Interviewer: The target is ClpS, the ATP-dependent Clp protease adapter protein from Pseudomonadota.

Target sequence: MHAPSQIRLTFNQDHPEPHEHEDEGAGLAVQESKPVLQPPPLYKVVLFNDDYTPMDFVVEVLEVFFNMDREKATKIMLTVHTQGKAVCGLFTRDVAETKAMQVNQYARESQHPLLCEIEKDS

Starting nanobody: QVQLQESGGGLVQAGGSLRLSCTTSGFISSIKVVSWFRQAPGEEREFVGRILIRSGSTRYADSVKGRFTISRDNAKNTFYLQMNSLKTEDTAVYYCAALDPDDAKYYWGQGTQVTVSS

In silico complex, binder last:
């Protein structure tokens, strides 16, 4: 993949920031894909709208897997419905992958096509 | 670790009723959903219904909606599946399962057989 992943991080979340050490040779802290000087990357967990999953099931998923109260879960569900998708949380990669897998498995067991994916937080 | 045990299965005539129990023990505070599933011989496991621990809200598969009811007795850490108007196609092993979203898995009971005779 082209390496925005190694890269310059954005300040969307609680990244300390500096960005940018171009110094692959400095021998500083090592990250997996760029061994120099990047804060740990975070990933958004995103739910996508579809025409078949009931709205109250989306609220349930948000309460169960993202620890939202009903008011917040309802607002995020409405965002999914009106905007086509919504960010449900921001996590390290391993946690975000686990959350997305859990949500997708739960939806399929409940016979709903709800889709949850992760995106690197720019 | 959560442990689950089903009971109350048996033989019942079509049109009859039966109540299954799922008794839970161990660390339940992280469990957020208790679900019932069933599996007939040669079939895939089928979702029956679930109850959310926090709210008590229930949801049911279309095949059982209006006939089955899930409830909880908080004092006994017991969940019930009340099955009314039973049909021969309800014959299956019934399982309760508890979901801890932090462990990324269900905890399963051993199952209880329900047989509905015509």
């Amino acid at each position: 993949m082209h390496a925005p992943s190694q890269i310059r991080l954005t300040f969307n979340q609680d990244h300390p920031e500096p960005h940018e050490h171009e110094d692959e040779g400095a021998g500083l802290a090592v990250q997996e894909s760029k061994p120099v000087l990047q804060p740990p990357p975070l990933y958004k967990v995103v739910l996508f709208n579809d025409d078949y999953t009931p709205m109250d099931f989306v609220v349930e998923v948000l309460e169960v897997f993202f620890n939202m109260d009903r008011e917040k879960a309802t607002k995020i569900m409405l965002t999914v419905h009106t905007q086509g998708k919504a960010v449900c949380g921001l996590f390290t990669r391993d946690v975000a992958e686990t959350k997305a897998m859990q949500v997708n498995q739960y939806a399929r067991e409940s016979q709903h096509p709800l889709l949850c994916e992760i995106e690197k937080d720019s | 670790q959560v442990q689950l045990q089903e009971s109350g299965g048996g033989l019942v005539q079509a049109g009859g009723s039966l109540r299954l129990s799922c008794t839970t023990s161990g660390f339940i505070s992280s469990i957020k959903v208790v679900s019932w599933f069933r599996q007939a011989p040669g079939e895939e496991r089928e979702f029956v219904g679930r109850i959310l621990i926090r709210s008590g809200s229930t949801r049911y598969a279309d095949s059982v909606k209006g006939r089955f009811t899930i409830s909880r007795d908080n004092a006994k850490n017991t969940f019930y599946l009340q099955m009314n108007s039973l049909k021969t196609e309800d014959t299956a092993v019934y399982y309760c399962a508890a979901l801890d979203p932090d462990d990324a898995k269900y905890y399963w009971g051993q199952g209880t057989q329900v047989t509905v005779s015509s």

All structures and binding outcomes here are computed predictions, not laboratory measurements.

If R54→K in the binder is the only difference, does binding stay the same?

Designer: Yes, predicted binding is about the same. This CDR2 arginine only grazes target E63, M68 and D69, and lysine finds no steady partner. Elsewhere, binder D102 gains a salt bridge to target K99, while binder R50 stops packing against target E60. The starting design remains the current lead.

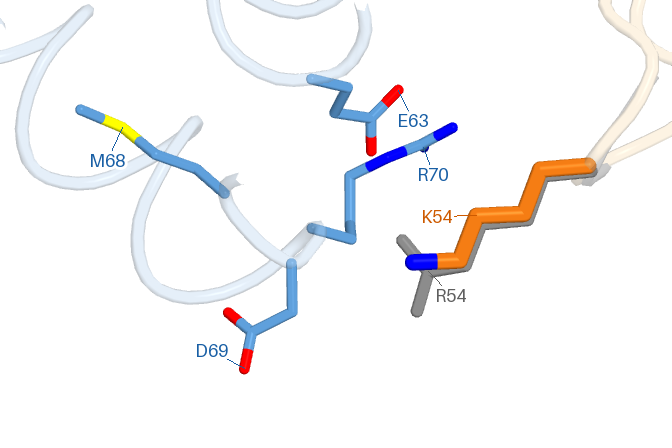
Binder edit R54→K, with the old side chain gray, the new one orange, and target E63, M68, D69 and R70 blue. Only one of the repeated predictions is pictured each time, with dashes for its possible hydrogen bonds; the description keeps to bonds found in a majority of the models.

Interviewer: How do you rate K32→I, V33→F and R59→K together?

Designer: Most likely very harmful to predicted binding. In CDR1, K32 hydrogen-bonds to target N67 and the V64 backbone, and V33 rests against target V64 and Y106. In CDR2, R59 forms salt bridges with target D56 and E60. The candidate has no reliable pose, so I cannot apportion blame.

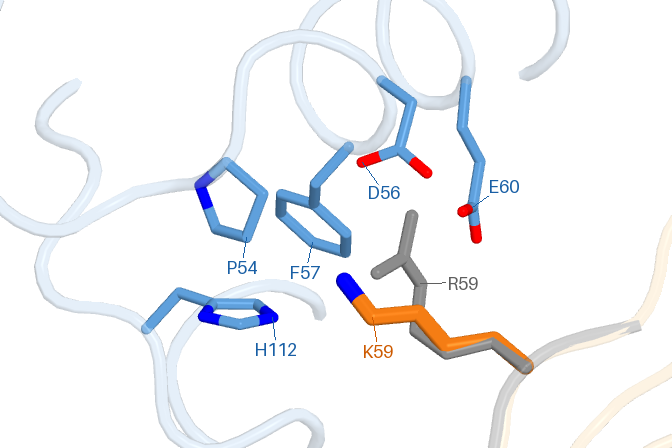
R59→K, overlaid on the earlier pose, near target D56, F57 and E60.

Interviewer: True or false: D103→L boosts affinity.

Designer: True, predicted affinity rises. Neither side chain at this CDR3 position touches the target steadily, so the contacts don't explain the gain. This candidate becomes the current lead.

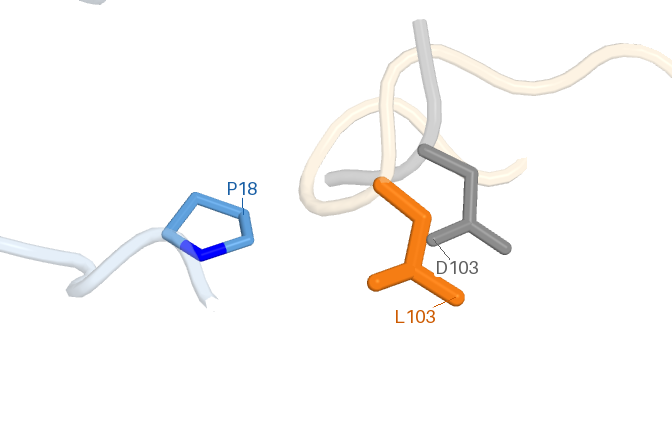
D103→L near target P18, with the old binder overlaid on the new pose.

Interviewer: Tighter or looser after S30→G, R54→K and Y106→R?

Designer: Much tighter, in the model. Binder Y106, in CDR3, only brushes target E109, whereas arginine forms a salt bridge with that helix residue. Binder position 30 has no steady contact either way, and position 54 gives up the salt bridge it makes to target E63 in the current lead. The new charge pair plausibly drives the gain, though it isn't isolated. All three edits carry forward.

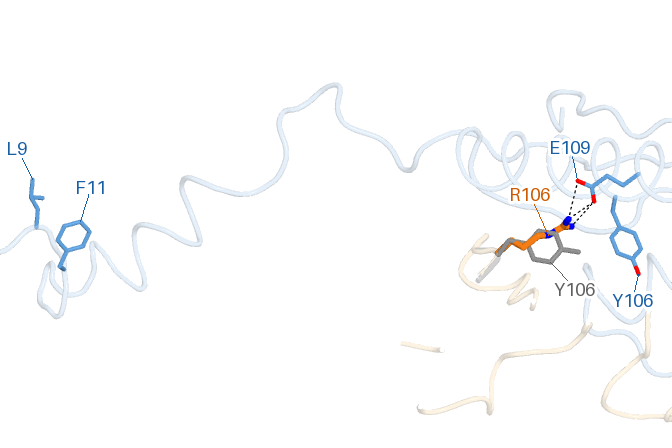
Binder edit Y106→R near target L9, F11, E109 and the target's own Y106.

Interviewer: Sum up what P101→W does to binding.

Designer: Greatly reduced binding is predicted. This CDR3 proline nestles against target V64 and F65, and its backbone hydrogen-bonds to target Q102. With tryptophan, the binder cannot be placed confidently. I infer that the site suits proline's compact ring and constrained backbone.

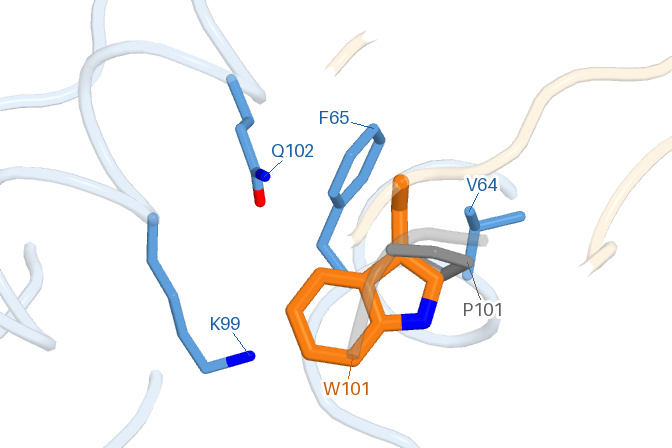
P101→W beside target V64, F65, K99 and Q102.

Interviewer: Would you expect L99→W to loosen the hold?

Designer: Yes, the modelled hold loosens. L99, in CDR3, lies against the aromatic rings of target F65 and Y106. Tryptophan keeps those and reaches target Q102 and Q105, while binder F47 meets target E109 and S110. But binder D102 loses its salt bridge to target K99, and binder A104 leaves target Q102. The bulk may displace the rest of the loop.

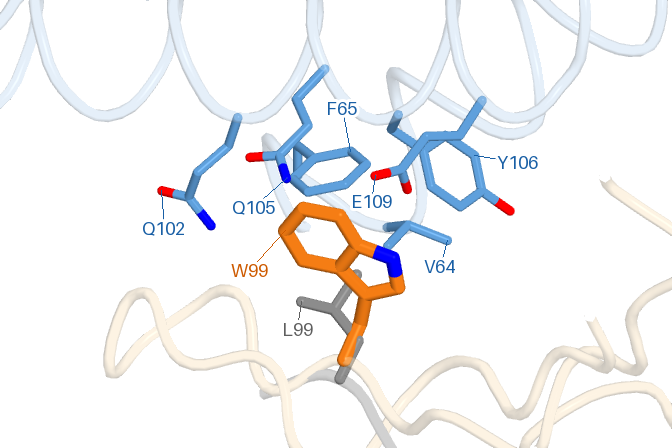
L99→W among target F65, Q102, Q105 and Y106.

Interviewer: With S29→G as the only difference from the current lead, is binding unchanged?

Designer: Yes, it is predicted to stay about level. Neither serine nor glycine at this CDR1 position engages the target steadily. The edit isn't kept.

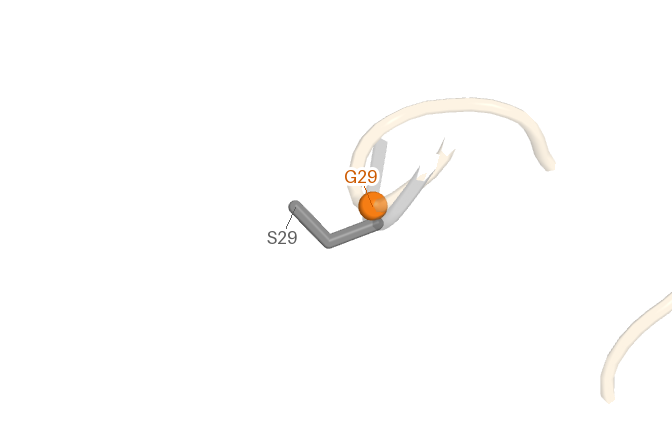
S29→G, with no target residue close enough to draw.

Interviewer: Rate the combination of R59→N, L99→H and D102→S.

Designer: Very harmful, by the prediction. Binder position 59 trades salt bridges with target D56 and E60 for a hydrogen bond to E60. The histidine keeps target F65 but loses target Y106, and serine drops binder D102's links to target N67 and K99. Binder R50 gains contacts with target Y106 and S110, but losing charge pairs and hydrophobic packing together probably outweighs that.

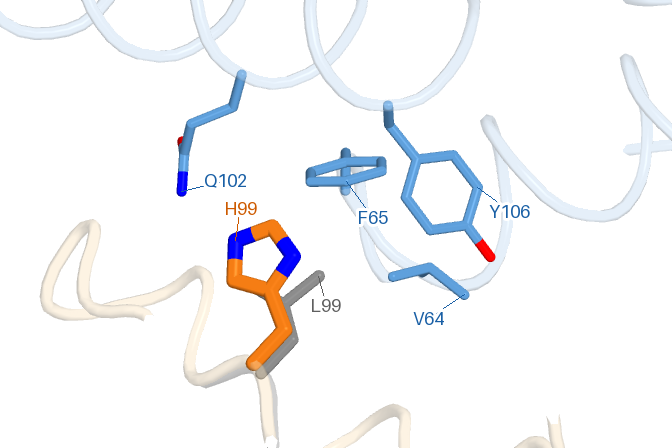
L99→H beside target V64, F65, Q102 and Y106.

Interviewer: True or false: R50→Y, L52→V and R106→N raise affinity.

Designer: False; computed affinity falls sharply. In the current lead, CDR2's R50 pairs with target E60, binder L52 leans on that same glutamate, and binder R106 pairs with target E109. No dependable pose emerges for the candidate. Removing positive charges that face an acidic surface is a plausible cause.

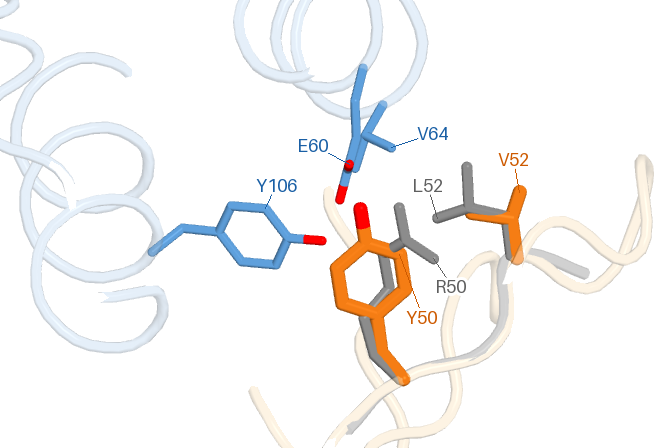
R50→Y and L52→V, overlaid on the earlier pose, near target E60, V64 and Y106.

Interviewer: Is binding tighter or looser with K32→Q, D100→I and P101→G?

Designer: Far looser, as modelled. Glutamine keeps the hydrogen bond to target V64's backbone, but loses the packing there and the bond to target N67. Binder position 100 has little contact before or after. Glycine merely skims target V64 and K99, without proline's packing or backbone bond. A floppier CDR3 may contribute, though the edits aren't separated.

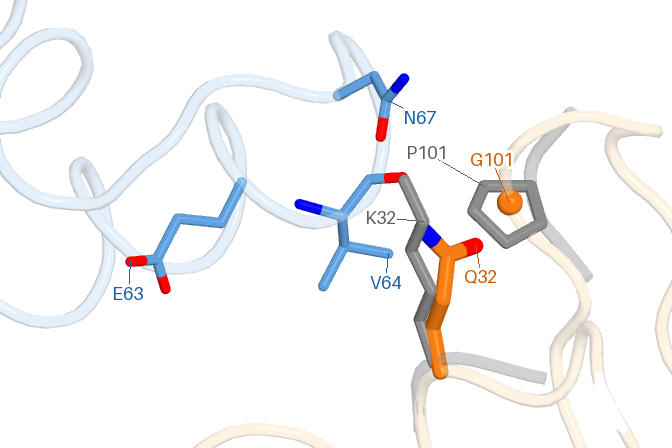
K32→Q and P101→G near target E63, V64 and N67, with the old binder overlaid on the new pose.

Interviewer: What is the consequence of V33→I, L99→I and R106→E?

Designer: Reduced predicted binding. Binder I33 adds target F65 and Y106 to its V64 contact, and binder I99 keeps leucine's partners. The new glutamate hydrogen-bonds to target Q105, but puts a negative charge beside target E109 in place of a salt bridge. Binder D102 also loses target K99. I suspect the charges more than the isoleucines.

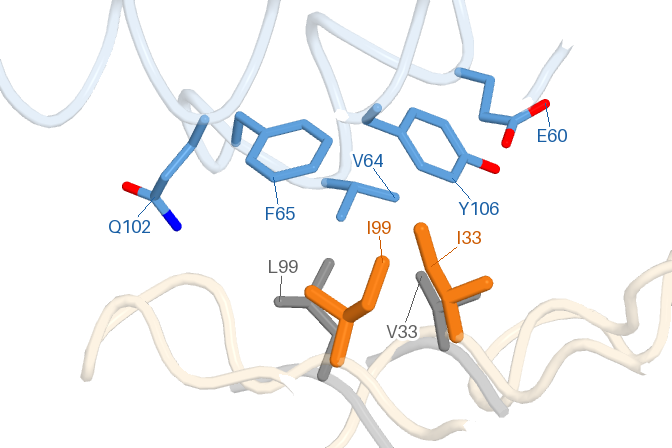
V33→I and L99→I near target V64, F65 and Y106.

Interviewer: Would K32→E weaken the binder's grip?

Designer: Yes, a weaker grip is expected. Lysine's hydrogen bonds and packing at target V64 and N67 give way to glancing contact with these and target E63, although binder F47 picks up target E109. Glutamate is shorter, cannot donate a hydrogen bond to a backbone carbonyl, and may be repelled by target E63.

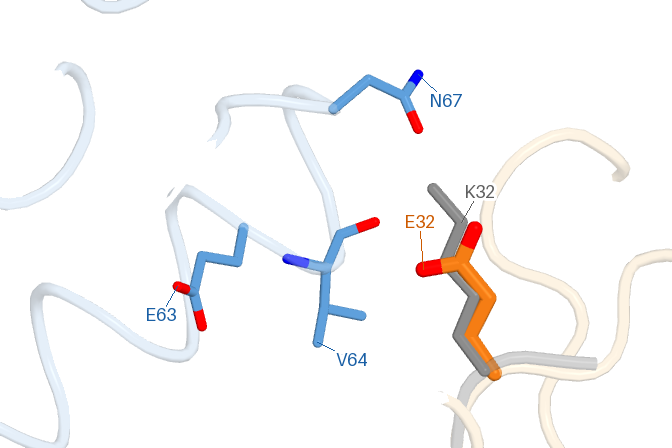
K32→E beside target E63, V64 and N67.

Interviewer: If K32→L, P101→L and R106→Y are the only changes, does binding hold steady?

Designer: No, it is predicted to drop steeply, and there is no trustworthy pose. The edits remove the lysine that bonds to target V64 and N67, the proline against target V64 and F65, and the arginine paired with target E109. Any of these losses could matter.

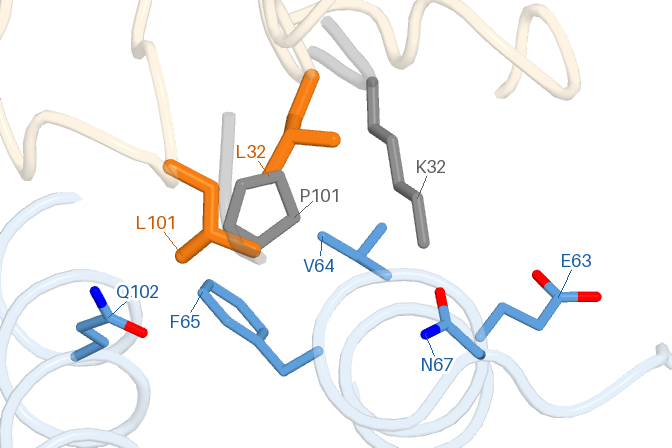
P101→L and K32→L near target V64, F65, N67 and Q102.

Interviewer: How do L52→N, D100→N and R106→A rate?

Designer: Most likely harmful, going by the model. Binder position 52 leaves target E60 and only brushes target V64, while binder position 100 stays marginal beside target Q102. Alanine cannot keep the salt bridge to target E109, and binder D102 loses its bond to target N67. Binder R50 gains target Y106 and S110, apparently without making up the difference.

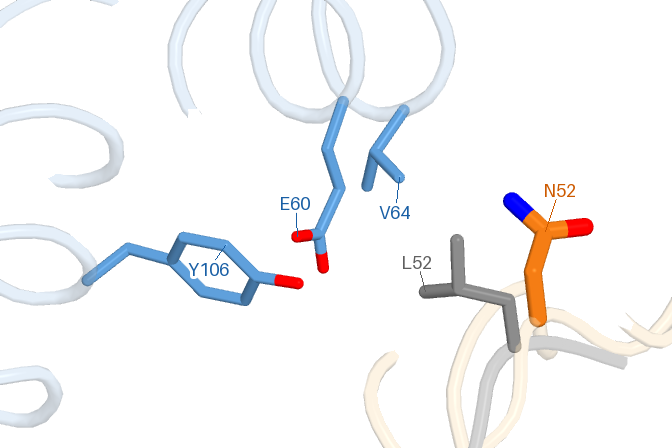
L52→N near target E60, V64 and Y106.

Interviewer: True or false: L52→Q improves affinity.

Designer: True, modelled affinity goes up. Glutamine keeps leucine's packing against target E60 and adds target V64. Binder R50 now lies against target Y106 and hydrogen-bonds to it and target S110, although binder K32 loses its packing with target V64, and binder D102 its bond to target N67. A long polar side chain may suit this boundary between charged and hydrophobic surface. This candidate is now the current lead.

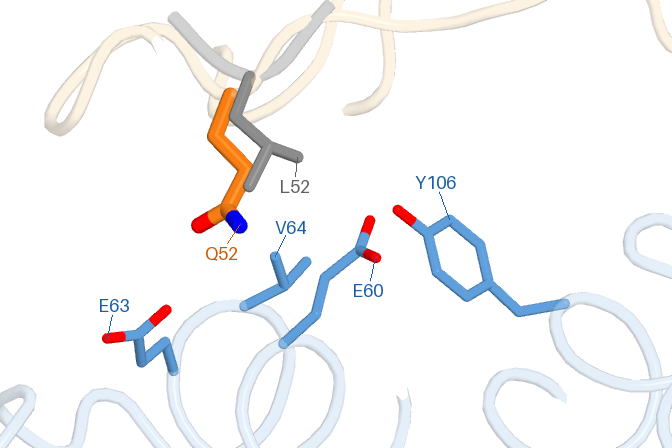
L52→Q among target E60, E63, V64 and Y106.

Interviewer: Tighter or looser with P101→L alone?

Designer: Much looser, the prediction says. Leucine still touches target V64 and F65, but the backbone bond to target Q102 disappears. Binder K32, D102 and A104 also lose their respective contacts with target N67, K99 and Q102. Hydrophobicity alone seems insufficient, and proline probably holds the loop in shape.

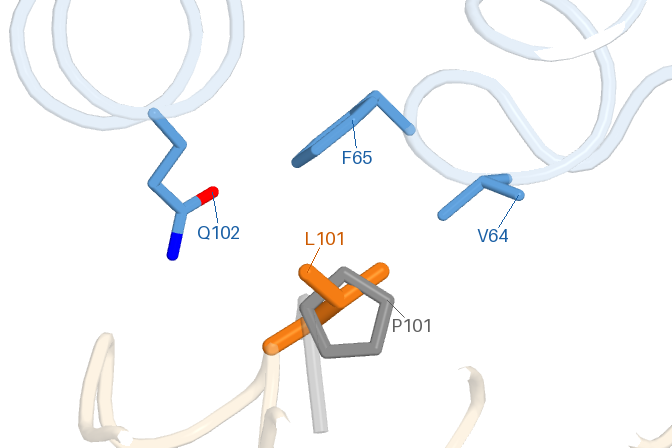
P101→L beside target V64, F65 and Q102.

Interviewer: Summarise the effect of R50→Y, R59→L and D102→Y.

Designer: Sharply reduced binding is computed, with no credible pose. The arginines normally pair with the target's acidic D56 and E60 patch, and the aspartate with target K99. All the replacements are uncharged, which suggests that these salt bridges matter collectively.

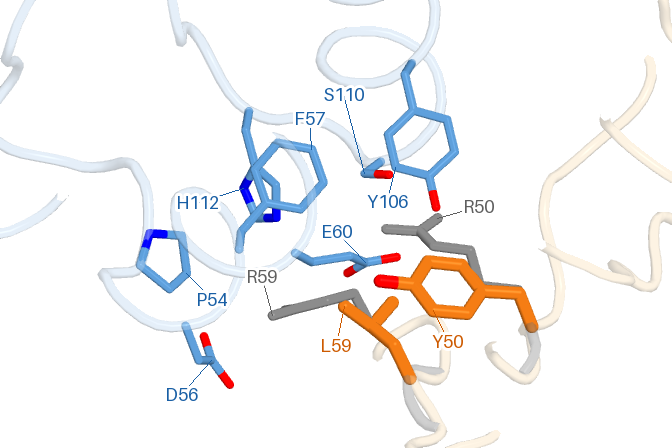
R59→L and R50→Y, overlaid on the earlier pose, near target D56, F57, E60, Y106 and S110.

Interviewer: Do you expect L99→D, A104→V and R106→Y to loosen the hold?

Designer: Yes, the predicted hold is far weaker. Aspartate puts a charge where leucine meets target F65 and Y106, valine adds bulk where alanine meets target Q102, and tyrosine removes the charge facing target E109. The candidate's pose is uncertain, so these are only possible reasons.

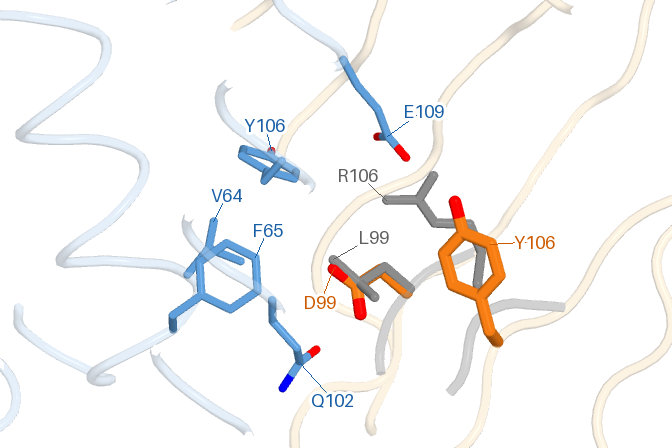
L99→D and R106→Y near target F65, Q102, Y106 and E109.

Interviewer: Which design comes out best overall?

Designer: The one carrying S30→G, L52→Q, R54→K, D103→L and Y106→R. It is predicted to bind far better than the start, with a confidently modelled interface.

Final sequence: QVQLQESGGGLVQAGGSLRLSCTTSGFISGIKVVSWFRQAPGEEREFVGRIQIKSGSTRYADSVKGRFTISRDNAKNTFYLQMNSLKTEDTAVYYCAALDPDLAKRYWGQGTQVTVSS

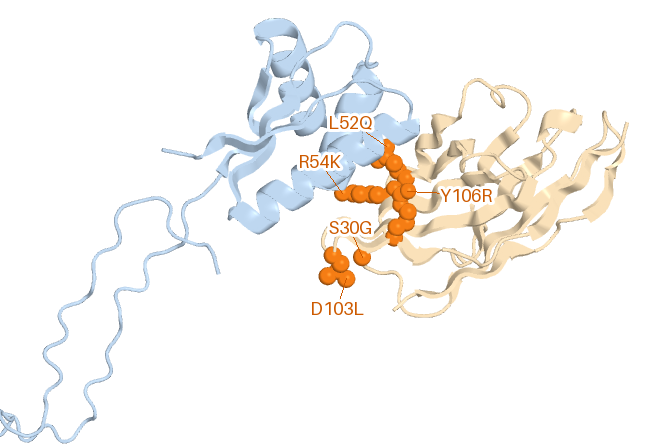
The whole final complex, with the target pale blue, the binder pale orange and side chains that differ from the start as orange spheres.

Interviewer: What does this target want from a binder?

Designer: The predictions favor a compact hydrophobic centre surrounded by complementary charges. Binder V33, L99 and P101 cover target V64, F65 and Y106, while binder A104 and the P101 backbone meet target Q102. Single edits support proline at 101 especially, and leucine over tryptophan at 99.

Around that centre, they favor binder arginines at 50 and 59 for the target's D56 and E60 patch, and at 106 for target E109, which framework F37 also touches. They favor lysine at 32 for target N67, aspartate at 102 for target K99, and glutamine at 52 against target E60 and V64. Support for these arginines and the aspartate comes from combined edits, and leucine at binder 103 helps for no evident structural reason.

The predictions argue against replacing the proline, crowding the hydrophobic centre or making it polar, stripping out salt bridges, and placing acidic side chains at binder positions 32 or 106.